The target is a ricin B lectin domain-containing protein from Aspergillaceae.

Target sequence: MMRSYLLAGLFAALCTPTYGLVFHDRLTQEVDGSKLSVLHGVDAETSVKFGSRTDSQTAGWKFDTDGYSDDQAIITPLSSSSTLACAVGSKCKLDLDGHPQVYRVTRVDQTNPIFTLQDVETSLYVSRSSDLNLELTEEQSDSTHFQLEKITGNDA

Starting nanobody, numbered sequentially along the chain: QVQLVETGGGLVQAGGSLRLSCAASGRTSDIYSIAWFRQAPGTEREFVALIVSEDNIAYADSVKGRFVISRDNDKNMAYLQMNSLKSEDTAIYYCGASKDTSSFLGRYPDNYDYWGQGTQVTVSS

This is the structural model for those sequences.
């Protein structure tokens, strides 16, 4: 049976492409008893580093899964179209031209909202570096475990 | 303070369609996002679809292209149109509502403050 192809109109409406699959989160880690957020654009337009600020304009990130698997996203500052770009051997930065780099977002704790971010092409983990930047690493550690914190309606 | 009630479940042949409804009552102004989850026996609740607005919708990969979530805030309703149903879609379907903004956590049950009692969907082969 043709599955209700009358439904070409209905099927088109029912198969309407998903709209922007954008999630808004802060990325945090506990570092020596303090909660730090991943900040964008603080020291320089392309900078990405940990700090104590929590305002959405500097700590808010968009996770856009449109066109990818439901656990894969490009990651962009809430306030811009630049993208998180992590190259092997270098600290992560913002790509101001917005070239996509896709990350697999995986939950690693059943109780707390703790996730890893893996570059899909290399399978390397986004990690906190000793100088509080972001870098890619081969192995999971506490430095690769990020808490995703919701952005409330007041900040969005 | 918010009550959710699912309706529209039932028995359907593979390839068929169903439309689920989630009616919200109480302090519905507190609802920011609405989602559908499903649970088959012996499994955990599985994310199906999430809606914040017409421009902010997410689907599980297993239902993309077959299911459509929508929302009518004036009527405090959310809907899940399910097409091309398969036997693996058989489950109890739950709607959940959250007071929080969009979050990647919206794909996980612990994001939701309110739940309905569920409605059974059974897809026969």
């Amino acid at each position: 049976m043709m599955r209700s192809y009358l439904l070409a109109g209905l099927f088109a409406a029912l198969c309407t492409p998903t709209y922007g699959l954008v999630f808004h989160d802060r990325l945090t880690q506990e570092v020596d008893g303090s909660k730090l957020s991943v900040l964008h654009g603080v020291d320089a337009e392309t900078s990405v580093k940990f700090g104590s600020r929590t305002d959405s304009q500097t700590a808010g990130w968009k996770f856009d899964t449109d066109g990818y698997s439901d656990d894969q996203a490009i990651i962009t500052p809430l306030s811009s179209s630049s993208t998180l770009a992590c190259a092997v051997g270098s600290k992560c930065k913002l790509d101001l031209d917005g070239h996509p780099q896709v990350y697999r977002v995986t939950r690693v704790d059943q109780t707390n909202p703790i996730f890893t971010l893996q570059d899909v092409e290399t399978s390397l983990y986004v990690s906190r570096s000793s100088d509080l930047n972001l870098e890619l690493t081969e192995e999971q550690s506490d430095s690769t475990h990020f808490q995703l914190e919701k952005i409330t309606g007041n900040d969005a | 303070q918010v009550q959710l009630v699912e309706t529209g479940g039932g028995l359907v042949q593979a390839g068929g369609s169903l439309r689920l409804s989630c009616a919200a009552s109480g302090r519905t102004s507190d609802i920011y996002s609405i989602a559908w989850f499903r649970q088959a026996p012996g499994t955990e609740r599985e994310f199906v679809a999430l809606i914040v607005s017409e421009d902010n919708i997410a689907y599980a990969d297993s239902v993309k292209g077959r299911f459509v979530i929508s929302r009518d805030n004036d009527k405090n309703m959310a809907y899940l149109q399910m097409n091309s149903l398969k036997s693996e879609d058989t489950a109890i379907y739950y709607c959940g509502a959250s007071k929080d903004t969009s979050s990647f956590l919206g794909r996980y049950p612990d994001n939701y403050d309110y739940w309905g009692q569920g409605t059974q969907v059974t897809v026969s082969s």

All structures and outcomes here come from computer prediction, and real binding may differ.

The first mutant, p.Thr101Leu/p.Ser103Gly, alters CDR3 of the starting nanobody, which serves as the template until a mutant improves on it. Thr101 hydrogen bonds to the backbone of target Ile151 and rests against target residues 151 to 153, while Ser103 hydrogen bonds to target Asp25 and touches target Lys150. Predicted affinity decreases, and the mutant cannot be placed reliably on the target. Both replacements remove a hydroxyl, so lost hydrogen bonds are a plausible cause.

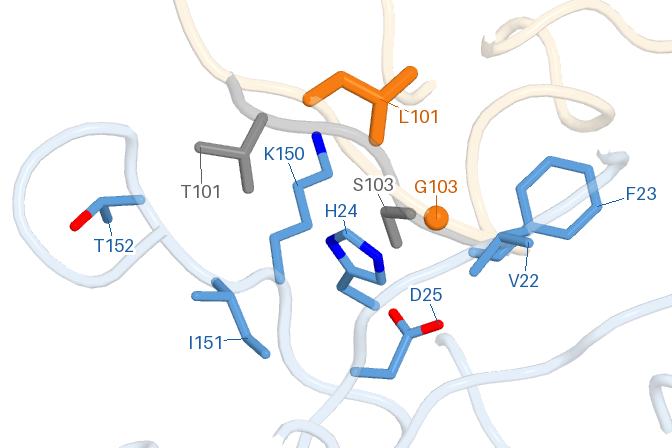
The p.Thr101Leu/p.Ser103Gly mutant is overlaid on the template's pose near target Asp25, Lys150 and Ile151, with old side chains gray, new ones orange and target residues blue. Throughout, dashed lines are the polar contacts of just the one model drawn; the discussion ignores those that don't recur across predictions.

In CDR2, p.Asn56Ser/p.Tyr59Arg replaces an asparagine that hydrogen bonds to the backbone of target Val22 and a tyrosine that grazes target Asp70. Computed binding goes up, and this mutant becomes the template. Ser56 only brushes target Leu21, and Arg59 stays at the edge of target Asp70, but binder Ile57 gains a backbone-to-backbone hydrogen bond with target Leu21. The smaller serine may let the chains approach, though either replacement could be responsible.

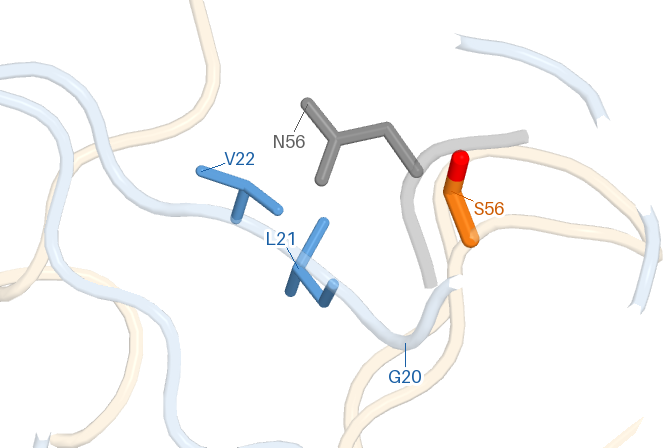
The p.Asn56Ser replacement is shown beside target Gly20, Leu21 and Val22.

Next, p.Leu50Ala/p.Thr101Tyr changes a CDR2 leucine lying against target Leu21 and Phe23, along with the threonine bonded to the backbone of target Ile151. Predicted affinity is much lower, with no dependable pose. Alanine may leave a gap in the hydrophobic contact, or tyrosine may be unable to reproduce threonine's short-reach hydrogen bond.

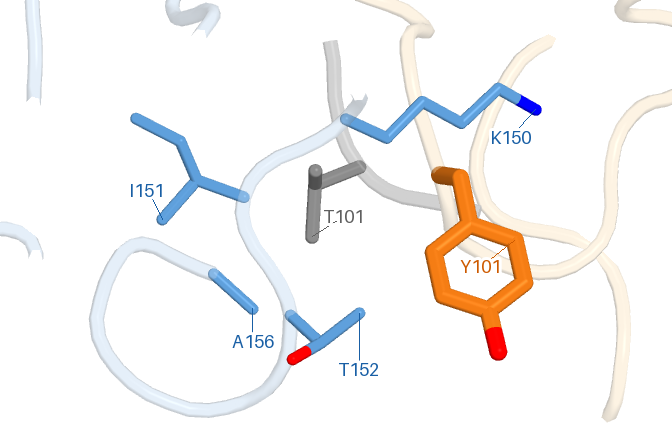
The p.Thr101Tyr replacement is overlaid on the template's pose near target Lys150, Ile151 and Thr152.

The mutant p.Ile57Leu/p.Phe104His involves both loops. Ile57 pairs its backbone with target Leu21. Phe104 nestles among target Phe23, Phe63, Val105, Phe115 and Leu148, and its backbone hydrogen bonds to target Asp25. Computed binding goes down sharply, and the model finds no convincing arrangement. A smaller, more polar histidine probably suits this greasy pocket poorly, although Leu57 may share the blame.

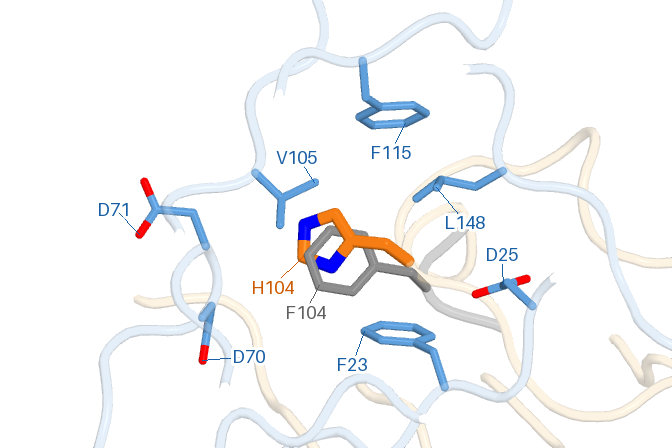
The p.Phe104His replacement is shown among target Phe23, Val105, Phe115 and Leu148.

With p.Ser56Ile, the only change is to the serine that brushes target Leu21. Predicted affinity is lower, and the binder's position becomes uncertain. Although a hydrophobic neighbor might seem to invite isoleucine, its branched side chain may crowd the backbone pairing next door.

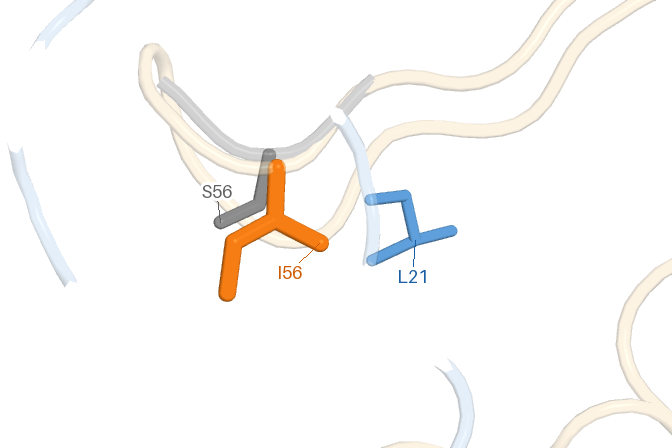
The p.Ser56Ile mutant is overlaid on the template's pose beside target Leu21.

In p.Phe104Tyr/p.Arg107Tyr, the pocket phenylalanine changes together with binder Arg107, which lies on target Phe23 and engages target Asp70 through a salt bridge and a hydrogen bond to its backbone. Predicted affinity increases, and both tyrosines are carried forward. Tyr104 keeps the pocket contacts and adds a hydrogen bond to the backbone of target Asp70, while Tyr107 rests on target Phe23 and Asp70. The salt bridge is gone, as are the hydrogen bonds from binder Ile57 to target Leu21 and from binder Lys64 to target Tyr68. A ring that fills the pocket and offers a hydroxyl may outweigh these losses, but neither replacement is tested alone.

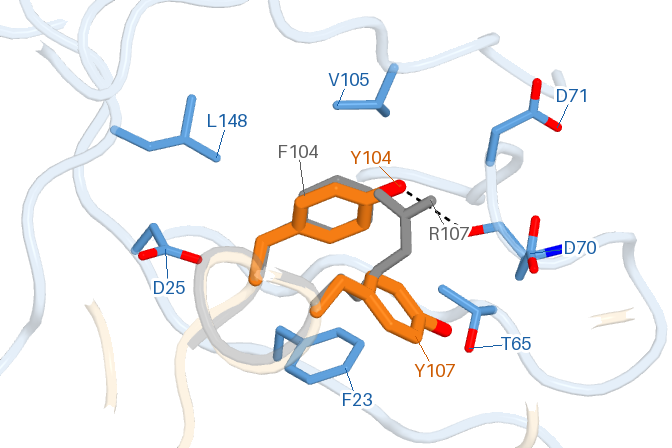
The p.Phe104Tyr/p.Arg107Tyr replacements are shown with target Phe23, Thr65, Asp70, Val105 and Leu148.

Then p.Tyr104Gln exchanges that pocket-filling, hydrogen-bonding ring for an amide. Computed binding goes down steeply, leaving no trustworthy pose. Glutamine can form hydrogen bonds but lacks a broad nonpolar face, which suggests that aromatic packing is the main job of this position.

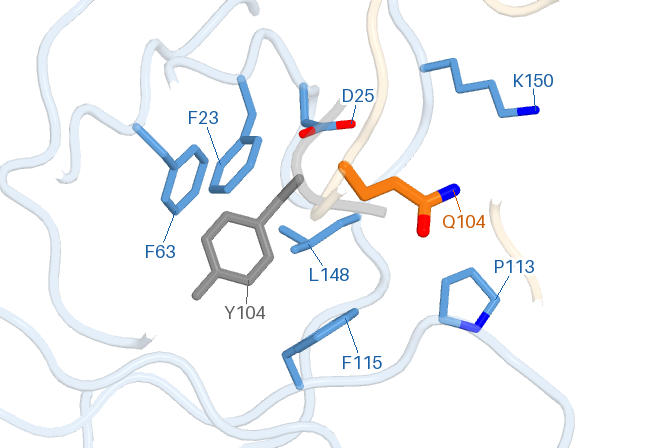
The p.Tyr104Gln replacement is shown with target Phe23, Phe63, Phe115 and Leu148.

The pair p.Ile57Val/p.Asp110Ile alters an isoleucine now in light contact with target Tyr19, Gly20 and Leu21, and a CDR3 aspartate that forms a salt bridge with target Arg107. Predicted affinity decreases greatly. Val57 still skims target Tyr19 and Leu21, Ile110 merely grazes target Arg107 and Thr111, and binder Asp61 loses its backbone hydrogen bond to target Asp70. The missing salt bridge is the likelier cause, though valine may contribute.

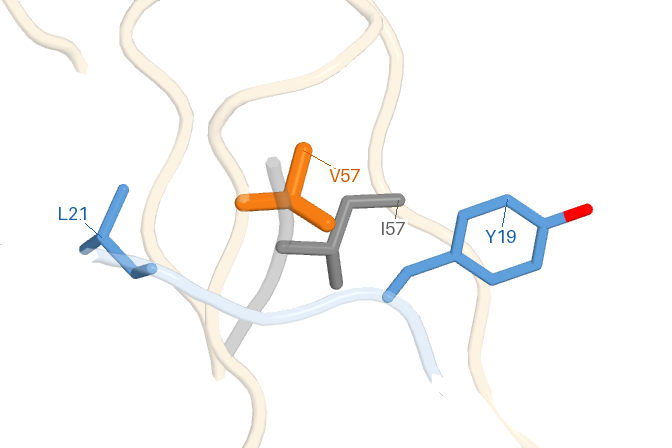
The p.Ile57Val replacement is shown beside target Tyr19 and Leu21.

In p.Asp55Gly, the CDR2 residue being replaced has no lasting contact with the target. Predicted affinity is higher, so Gly55 joins the template. Glycine makes no steady contact either, but binder Val52 and Ser56 now settle against target Leu21, and binder Ile57 regains its backbone bond to that residue. Glycine's wider range of backbone angles may let the loop fit more closely.

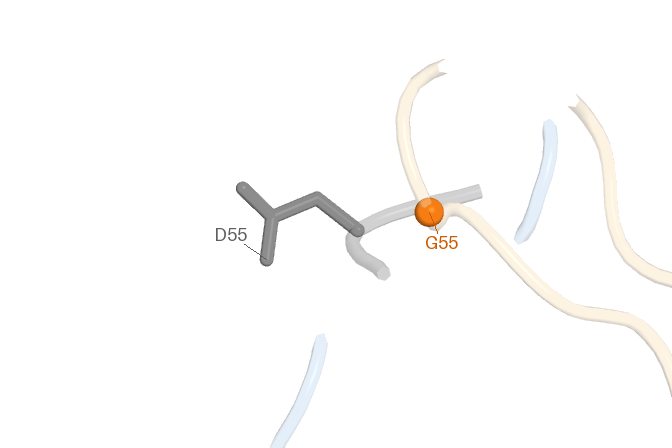
The site of p.Asp55Gly is shown with the old binder overlaid on the new pose and no target residue near enough to draw.

The mutant p.Asp110Leu changes only the aspartate paired with target Arg107. Computed binding goes down a long way, and no reliable complex emerges. Leucine is similar in shape but uncharged, so this result, like the one with isoleucine, points to the salt bridge as an important anchor.

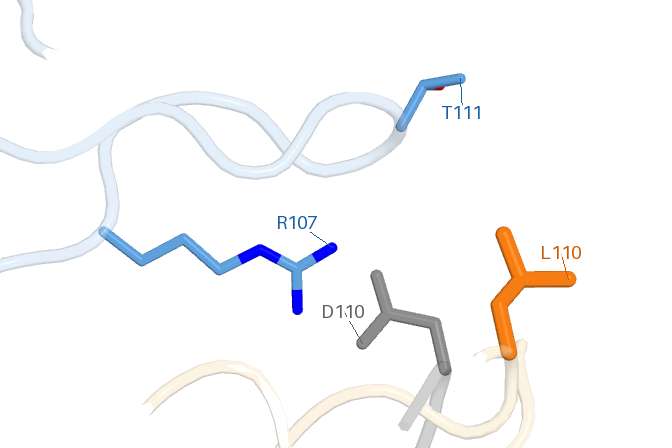
The p.Asp110Leu replacement is shown near target Arg107 and Thr111.

One residue along, p.Asn111Ala replaces an asparagine that hydrogen bonds to target Lys150. Predicted affinity decreases. Ala111 hardly reaches the lysine, and packing is also lost between binder Leu105 and target Lys150, and between binder Asp61 and target Ser69. The amide probably helps hold the lysine against CDR3.

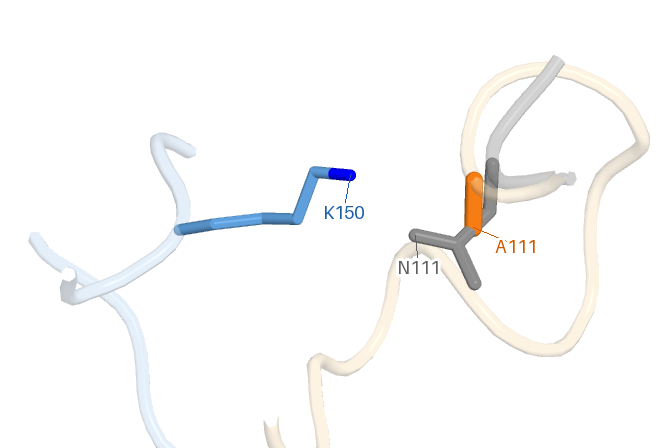
The p.Asn111Ala replacement is shown beside target Lys150.

Back in CDR2, p.Ser56Trp puts a large ring where serine now sits against target Leu21. Predicted affinity is far lower, and the pose is unresolved. Since tryptophan costs more than isoleucine did, space here appears to be limited.

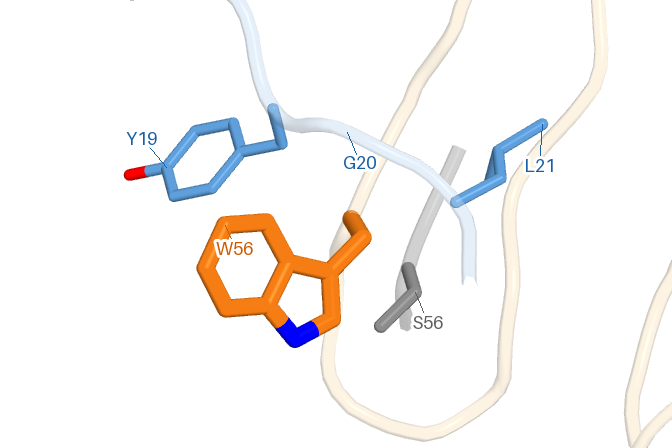
The p.Ser56Trp replacement is shown with target Tyr19, Gly20 and Leu21.

The replacement p.Tyr107Ile concerns the binder tyrosine resting on target Phe23 and Asp70. Computed binding is essentially unchanged, and the template keeps tyrosine. Ile107 retains only the contact with target Phe23, while binder Tyr104 trades packing on target Phe115 for target Thr65. A nonaromatic side chain seems able to cover target Phe23 about as well as a ring.

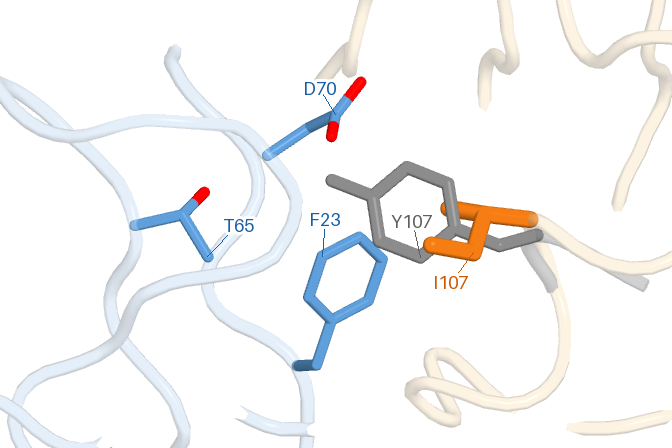
The p.Tyr107Ile replacement is shown with target Phe23, Thr65 and Asp70.

In p.Leu50Glu/p.Ile57Thr, the residues replaced are the leucine on target Leu21 and Phe23 and the isoleucine whose backbone pairs with target Leu21. Predicted affinity decreases markedly, and the model cannot settle on a pose. Burying a charged glutamate against hydrophobic side chains is probably costly, though the effect of threonine cannot be separated from it.

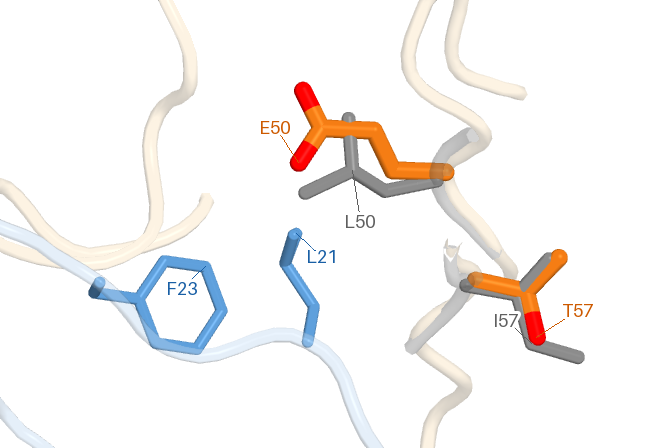
The p.Leu50Glu/p.Ile57Thr mutant is overlaid on the template's pose near target Leu21 and Phe23.

With p.Asp110Glu, the acidic partner of target Arg107 grows by a methylene group. Computed binding goes up, and the template takes on Glu110. The salt bridge persists with no new contact, so the gain may come from a longer reach that lets the charges meet more comfortably.

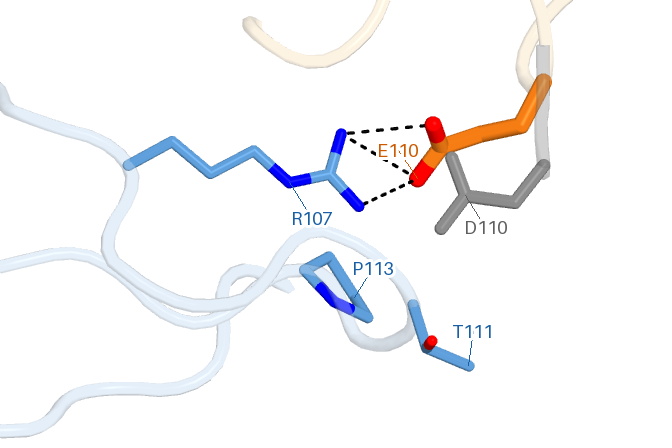
The p.Asp110Glu replacement is shown with target Arg107, Thr111 and Pro113.

The mutant p.Ile57Tyr/p.Ser103Asn replaces Ile57, which now touches target Thr18 and pairs with the backbones of target Tyr19 and Leu21, and Ser103, which bonds to target Asp25 and touches target Lys150. Predicted affinity is much lower. Tyr57 leans on target Tyr19 but keeps the backbone bond only to target Leu21, and Asn103 keeps only the contact with target Lys150. Binder Ser56, Thr101 and Leu105 also lose their holds on target Leu21, Ile151 and Lys150, respectively. The larger side chains may unseat both loops, though their separate effects are unknown.

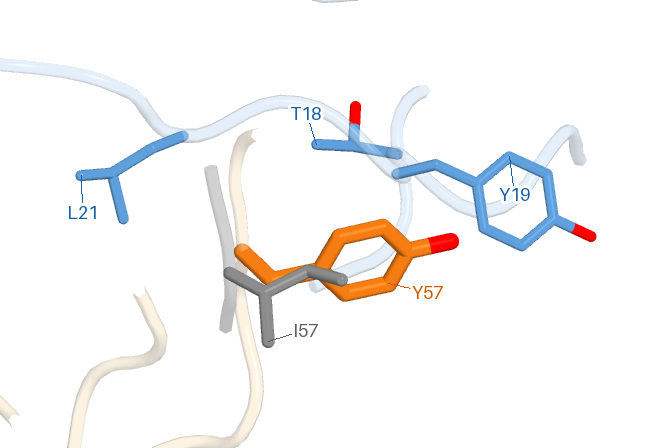
The p.Ile57Tyr replacement is shown with target Thr18, Tyr19 and Leu21.

In p.Tyr107Lys, the outgoing binder tyrosine lies on target Phe23 and, in the current template, hydrogen bonds to target Thr65 and the backbone of target Asp70. Predicted affinity increases, and lysine is kept. Lys107 preserves the Phe23 contact and the backbone bond but not the bond to target Thr65, and binder Leu50 slips off target Phe23. The contacts alone do not explain the gain. A positive charge near target Asp70 and Asp71 may help, although no salt bridge appears and the original arginine was also positive.

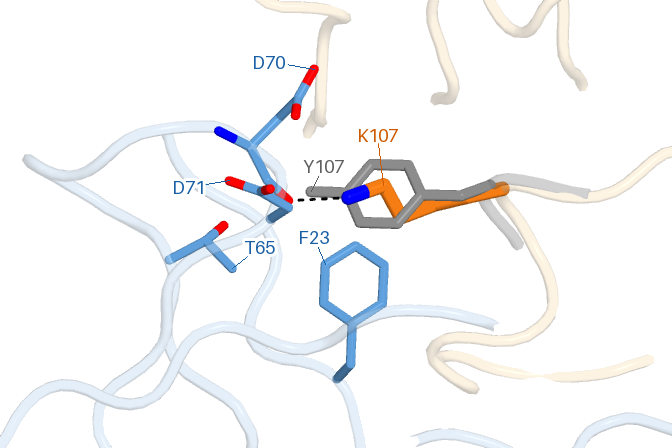
The p.Tyr107Lys replacement is shown with target Phe23, Thr65, Asp70 and Asp71.

The best design overall is therefore p.Asp55Gly/p.Asn56Ser/p.Tyr59Arg/p.Phe104Tyr/p.Arg107Lys/p.Asp110Glu, with a confidently modelled interface and far higher predicted affinity than the starting nanobody.

Final sequence: QVQLVETGGGLVQAGGSLRLSCAASGRTSDIYSIAWFRQAPGTEREFVALIVSEGSIARADSVKGRFVISRDNDKNMAYLQMNSLKSEDTAIYYCGASKDTSSYLGKYPENYDYWGQGTQVTVSS

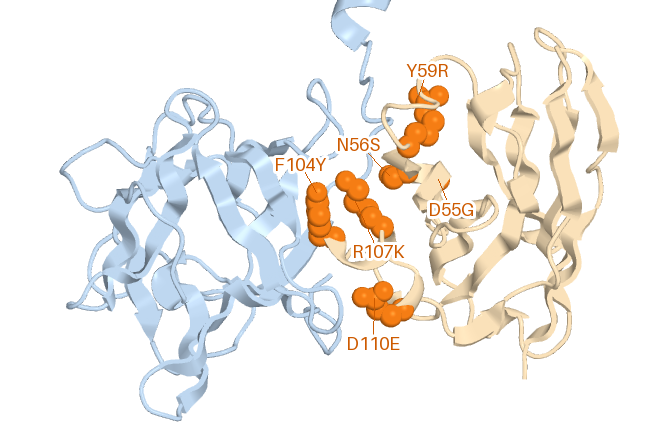
The whole final complex is shown with the target pale blue, the binder pale orange and the side chains that differ from the start as orange spheres.

Against this target, the predictions favor a large aromatic residue at binder position 104, set among target Phe23, Val105, Phe115 and Leu148, with binder Leu105 and Tyr108 extending the hydrophobic contact. Around it, they favor an acid at binder position 110 to meet target Arg107, preferably glutamate, and binder Asn111 to hydrogen bond with target Lys150, which also pairs with binder Asp100. Binder position 107 is more tolerant: every side chain tried covers target Phe23, and lysine is preferred to tyrosine.

In CDR2, the predictions favor glycine at 55 and a small residue at 56, which seem to let binder Ile57 pair its backbone with target Tyr19 and Leu21. Binder Leu50, Ile57, Thr101 and Ser103 are best retained, although they were only replaced in double mutants. The changes to avoid, by these predictions, are smaller polar side chains at 104, hydrophobic ones at 110, bulk at 56 and loss of the amide at 111.